A tryptophan, its broad indole ring carried on a β-strand, marks a patch of helices, strands and loops on the target, a KANL3/Tex30 alpha/beta hydrolase-like domain-containing protein from Actinomycetota. The binder is a nanobody.

Target: MILLSYPLHPPGKPERLRVEHWPDLAVPTLFVNGDRDPFGTPEELDAHIGTIAGPTRVHWLVGQRHDPKPECDDEIIEVVGSFLAGL

Starting nanobody: QVQLQESGGGLVQAGGSLRLSCAASERTFRYNPMGWFRQGPGKEREFAAAIRWASGVTYYADSVKGRFTISRDNDKNTVYLQMNSLKPDDTAVYYCAASQGYSYNEPYRAEYYQYWGQGTQVTVSS

In silico complex, binder last:
């Protein structure tokens, strides 16, 4: 499963976490998020990522927000390809 | 391509201390979990310590707990292993490793680390 810009919580409402189903996620999962994303910070994701049951990989796009700019496309393709090759 | 470079190994007497450093070549690498593994003479490579990048949560093998301290400086893109109260059994090549996060629940599994340094020798004399 590949999650681009996963919305961990609504902006400004960090207590409204979208993580309740994570203990049941057994499939290999890749997150690709901007490290300045207002929907979830690296610190917030790191605090909850360990609850996912299956193999999990996170890739942070440095300097990017919720809608990464097109210059990140090659980086995203490379990370996704590397993830799929490891299945 | 990410490069990891260890330093700080050497010869030390039992009861002594050493500090290992591991510098990463890429600034984007600072979000990756990092760890230290070691391989003693005639032994399998084993987990020593790991640290999450953001939360600072640390993990230790039972054999080093209380004696070794892992830390990181994200501005320098560097991870450290402070080794105190060294024993002859701590003699090994110490490897720095970094993970793309295959399983945050099992930081001790070497197969979850995709990037490895060349190793630095630590020798503890009795």
């Amino acid at each position: 499963m590949i999650l681009l810009s996963y919305p961990l919580h609504p902006p400004g409402k960090p207590e409204r976490l979208r993580v309740e189903h994570w203990p049941d996620l057994a499939v290999p999962t890749l997150f690709v998020n901007g490290d300045r994303d207002p929907f979830g910070t690296p610190e917030e994701l790191d605090a909850h990522i360990g609850t996912i049951a299956g193999p999990t990989r996170v890739h942070w796009l440095v300097g990017q927000r919720h809608d990464p700019k097109p210059e990140c496309d090659d980086e995203i393709i490379e990370v996704v390809g590397s993830f799929l090759a490891g299945l | 391509q990410v490069q990891l470079q260890e330093s700080g190994g050497g010869l030390v007497q039992a009861g002594g201390s050493l500090r290992l450093s591991c510098a990463a070549s890429e600034r984007t690498f600072r979000y990756n979990p990092m760890g230290w593994f070691r391989q003693g003479p005639g032994k399998e490579r084993e987990f020593a310590a790991a640290i999450r990048w953001a939360s600072g949560v640390t993990y230790y093998a039972d054999s080093v707990k209380g004696r070794f301290t892992i830390s990181r400086d994200n501005d320098k893109n560097t991870v450290y292993l402070q080794m105190n109260s060294l024993k002859p059994d701590d003699t090994a090549v110490y490897y720095c490793a970094a993970s793309q996060g295959y399983s945050y629940n099992e930081p001790y599994r070497a197969e979850y680390y995709q990037y490895w340094g060349q190793g630095t020798q630590v020798t503890v004399s009795s």

Every structure and outcome here is a computer prediction, not a measurement. Numbering is sequential along each chain, not by an antibody scheme. Each round edits the template, the best design so far.

## Round 1

The starting nanobody has no reliable pose, so no contacts can be assigned. Is a variant with alanine 54 to leucine (CDR2) and tyrosine 102 to aspartate (CDR3) better, worse or tied?

Prediction: Better, and it becomes the template. Leu54 rests against target Pro42, Glu43 and Asp46, while Asp102 forms a salt bridge with target Arg57 and a hydrogen bond to His59. Either edit could be responsible.

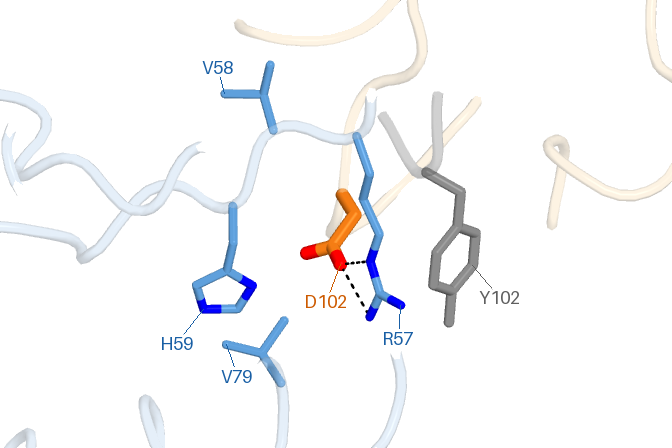
Tyrosine 102 to aspartate, with the old side chain gray, the new one orange, and target Arg57, Val58, His59 and Val79 blue. These views use one predicted model apiece and draw its polar contacts as dashes; the discussion ignores those that don't recur across predictions.

## Round 2

Binder Arg52 forms a salt bridge with target Asp46, while Tyr59 and Glu106 graze target Gly50 and Pro55. What happens to binding with arginine 52 to proline and tyrosine 59 to leucine (CDR2), plus glutamate 106 to lysine (CDR3)?

Prediction: It likely drops sharply, and no dependable pose remains. Proline cannot supply the salt bridge, though the other edits may share the blame.

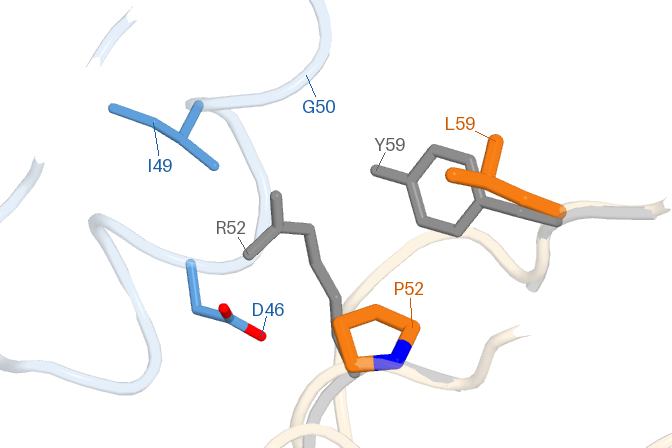
Arginine 52 to proline and tyrosine 59 to leucine, near target Asp46, Ile49 and Gly50.

## Round 3

Binder Ser55 hydrogen-bonds to target Asp46, Gly101 has no lasting contact, and Tyr104 leans on target Arg57. Is binding lost with serine 55 to arginine (CDR2), plus glycine 101 to isoleucine and tyrosine 104 to valine (CDR3)?

Prediction: No, it is gained, and all three carry forward. The pose shifts, and Asp102 trades its salt bridge for backbone hydrogen bonding with target Val58. Arg55 pairs with target Asp46, and Ile101 nestles against target Arg57, Val58, Val79 and Phe83. Val104 meets target Ile49 and bonds backbone to backbone with Thr56. Charge pairing, hydrophobic burial and strand-like bonding may all contribute.

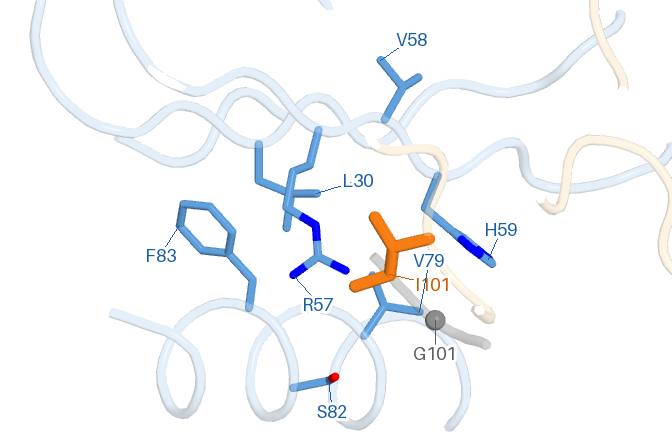
Glycine 101 to isoleucine, among target Arg57, Val58, Val79 and Phe83.

## Round 4

Ser103 in CDR3 hydrogen-bonds to target Arg57. Would serine 103 to lysine be a gain or a loss?

Prediction: A large loss, with no credible pose. A long, positive side chain beside an arginine probably brings both crowding and repulsion.

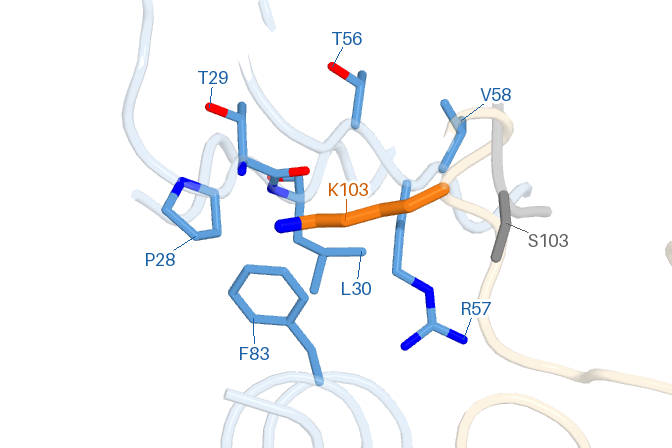
Serine 103 to lysine, near target Thr56, Arg57 and Val58.

## Round 5

Asp102 in CDR3 bonds through its backbone to target Val58 and lies near the like-charged target Asp46. Does aspartate 102 to glutamate deserve priority?

Prediction: No, binding falls. Glu102 keeps the backbone bond, but binder Ser103 loses its hydrogen bond to target Arg57. The extra methylene may unsettle the loop.

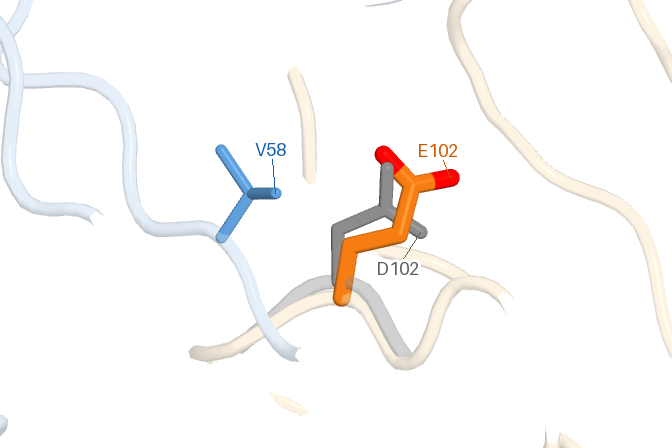
Aspartate 102 to glutamate, beside target Val58.

## Round 6

Arg52 and Arg55 in CDR2 both form salt bridges with target Asp46. Is a variant with arginine 52 to tyrosine and arginine 55 to tyrosine better, worse or tied?

Prediction: Far worse, and the pose becomes uncertain. Neutral rings cannot balance the aspartate's charge, so at least one arginine probably matters.

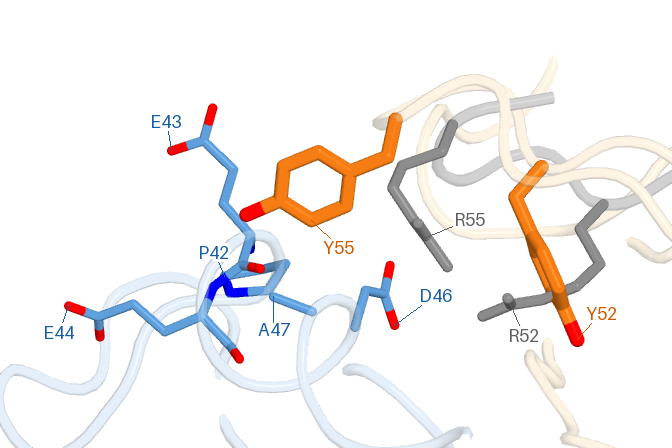
Arginines 52 and 55 to tyrosine, near target Glu43, Asp46 and Ala47.

## Round 7

Binder Asp102 still sits by target Val58 and Asp46. What happens to binding with aspartate 102 to arginine?

Prediction: It likely falls steeply, leaving no trustworthy pose. Reversing the charge might seem to suit target Asp46, but target Arg57 and the CDR2 arginines are also nearby. Since glutamate also loses, short length may matter here as well as charge.

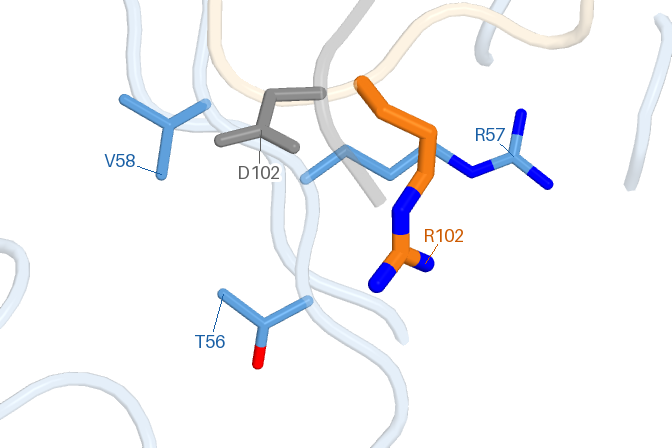
Aspartate 102 to arginine, near target Thr56, Arg57 and Val58.

## Round 8

Gln100 in CDR3 makes a backbone hydrogen bond with target His59. Is binding lost with glutamine 100 to threonine?

Prediction: No, it improves, and Thr100 joins the template. The bond persists, and binder Arg109 gains one to the backbone of target Gly86. Threonine favors extended backbones and may steady this stretch.

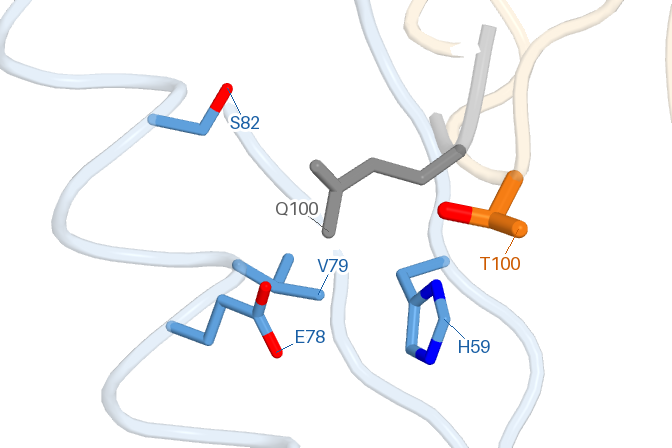
Glutamine 100 to threonine, near target His59, Glu78, Val79 and Ser82.

## Round 9

Tyr31 in CDR1 hydrogen-bonds to target Asp35 and lies against Pro42, Trp60 and Val62. In CDR3, Thr100 bonds to target His59 and Tyr112 rests on target Arg57. Would tyrosine 31 to arginine, threonine 100 to tyrosine and tyrosine 112 to methionine be a gain or a loss?

Prediction: A heavy loss. Arg31 forms a salt bridge with target Asp35 but leaves Pro42. Tyr100 reaches target Glu78, Val79 and Ser82, and Met112 stays on Arg57. Binder Asn105 loses its hold on target Pro55 and Thr56, suggesting a displaced CDR3, though no single edit can be blamed.

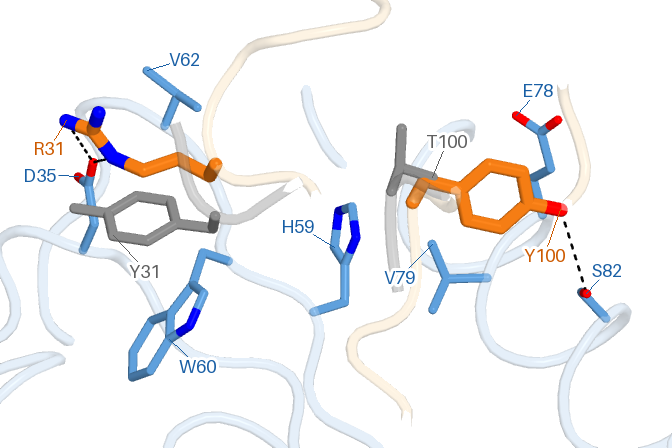
Tyrosine 31 to arginine and threonine 100 to tyrosine, with target Asp35, His59, Trp60 and Val79.

## Round 10

Gln114 in CDR3 only brushes target Ser82. Should glutamine 114 to glutamate be prioritized?

Prediction: Yes, binding rises, and the template takes the edit. Glu114 makes no persistent target contact, so the contacts do not explain the gain.

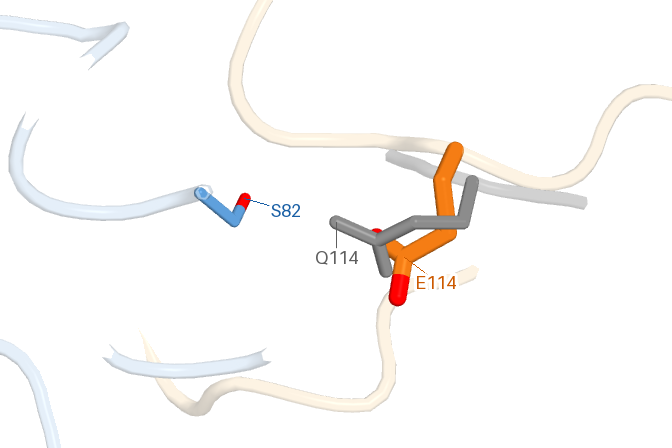
Glutamine 114 to glutamate, near target Ser82.

## Round 11

Ser99 in CDR3 makes glancing contact with target Arg57. Is serine 99 to lysine better, worse or tied?

Prediction: Far worse, with no convincing pose. As at position 103, added bulk and positive charge near that arginine are plausible causes.

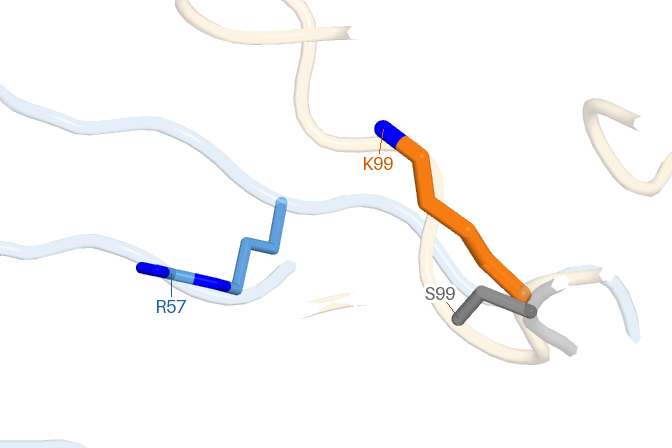
Serine 99 to lysine, near target Arg57.

## Round 12

Ile101 in CDR3 fits against target Arg57, Val58 and Val79. What happens to binding with isoleucine 101 to phenylalanine?

Prediction: It likely goes far down. The ring reaches target Leu30, Ser82 and Phe83, but binder Ser103 loses its bond to target Arg57, and Val104 lets go of target Ile49 and Thr56. The larger side chain seems to pry its neighbors away.

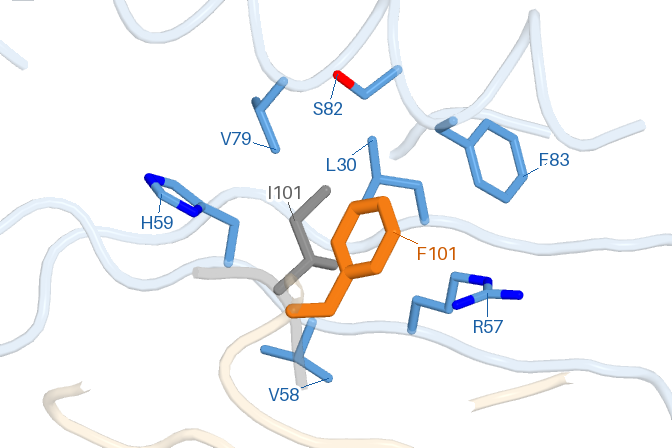
Isoleucine 101 to phenylalanine, among target Leu30, Arg57, Val79, Ser82 and Phe83.

## Round 13

Binder Leu54 covers target Pro42 and Asp46, Thr100 bonds to target His59, and Ile101 lies against target Val58 and Val79. Is binding lost with leucine 54 to serine, threonine 100 to glutamine and isoleucine 101 to glycine?

Prediction: Yes, it declines greatly. Ser54 and Gln100 hydrogen-bond to target Asp46 and Glu78 respectively, while Gly101 scarcely reaches the surface. The new polar contacts apparently cannot replace the lost hydrophobic packing, though the edits' shares are unknown.

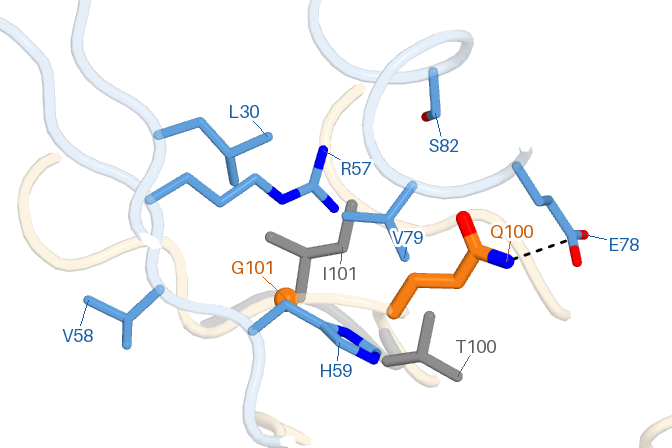
Threonine 100 to glutamine and isoleucine 101 to glycine, near target Arg57, His59, Glu78 and Val79.

## Round 14

Binder Tyr31 bonds to target Asp35 and touches Pro42, Trp60 and Val62. Would tyrosine 31 to arginine alone be a gain or a loss?

Prediction: A large loss. Arg31 gains a salt bridge with target Asp35 but gives up Pro42 and Trp60. The ring's packing appears to be worth more than the charge pair, and this edit could account for much of round 9.

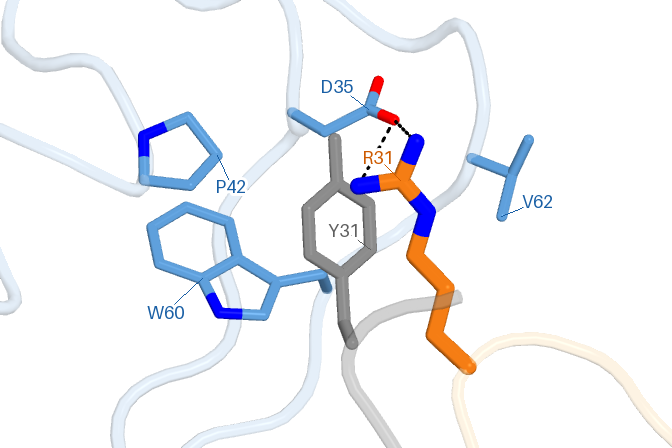
Tyrosine 31 to arginine, among target Asp35, Pro42, Trp60 and Val62.

## Round 15

Binder Tyr31 sits between target Asp35 and Trp60, and Arg52 pairs with target Asp46. Do tyrosine 31 to tryptophan and arginine 52 to isoleucine merit priority?

Prediction: No, binding falls sharply and the pose is unresolved. Tryptophan is bulkier and lacks the hydroxyl, while isoleucine has no charge. Either could be decisive.

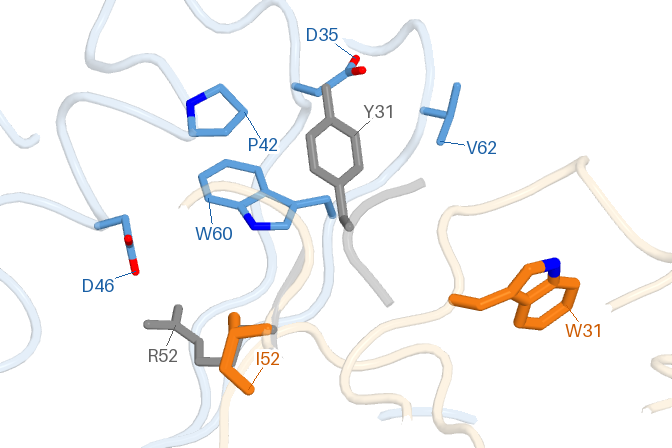
Tyrosine 31 to tryptophan and arginine 52 to isoleucine, near target Asp35, Asp46 and Trp60.

## Round 16

Binder Leu54 contacts target Pro42 and Asp46, and Asp102 lies along target Val58. Is leucine 54 to threonine with aspartate 102 to glutamate better, worse or tied?

Prediction: Worse. Thr54 no longer reaches target Pro42, and binder Ser103 again loses its bond to target Arg57. Round 5 suggests that glutamate alone could explain the decline.

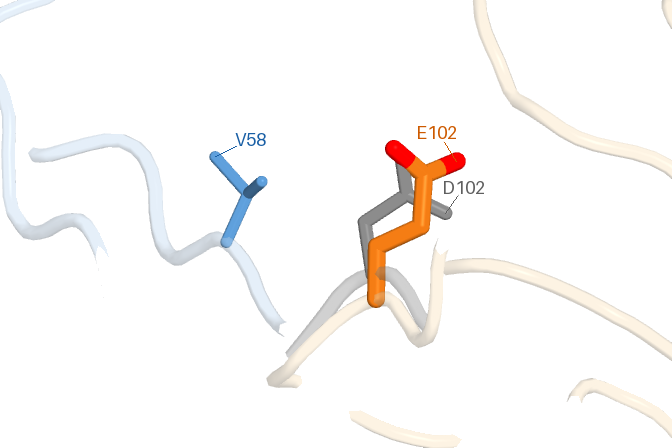
Aspartate 102 to glutamate, with target Val58.

## What the target wants

The best design is the template from round 10, with a confidently modelled interface and far better predicted binding than the start.

Final nanobody: QVQLQESGGGLVQAGGSLRLSCAASERTFRYNPMGWFRQGPGKEREFAAAIRWLRGVTYYADSVKGRFTISRDNDKNTVYLQMNSLKPDDTAVYYCAASTIDSVNEPYRAEYYEYWGQGTQVTVSS

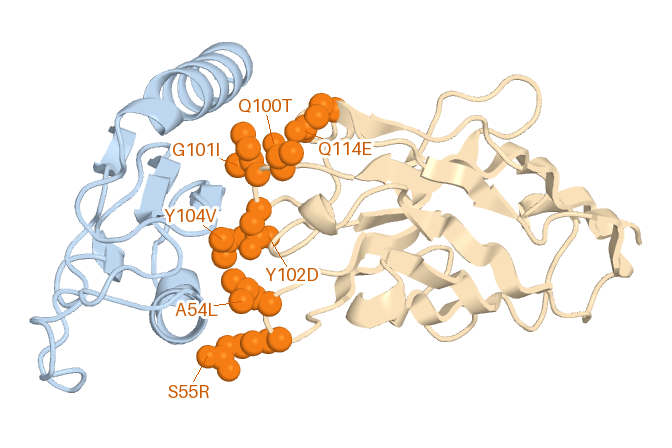
The final complex, with the target pale blue, the binder pale orange and the changed side chains as orange spheres.

The predictions favor a CDR3 that runs along the target's strand from Thr56 to His59, held by backbone hydrogen bonds from binder Thr100, Asp102, Val104, Asn105's bonds to the target backbone, and Tyr112. Compact side chains suit this stretch: threonine at 100, a branched aliphatic at 101, aspartate at 102 and serines at 99 and 103. Glutamate at 114 is also favored, for unclear reasons.

Beyond CDR3, they favor tyrosine at binder position 31, joining target Asp35 and Trp60. They also favor arginines at 52 and 55 facing target Asp46, and leucine at 54 over target Pro42, although these CDR2 positions are never edited singly.

They argue against positive side chains at binder positions 99, 102 and 103, against extra bulk at 101 or 102, and against trading close packing for a new polar contact.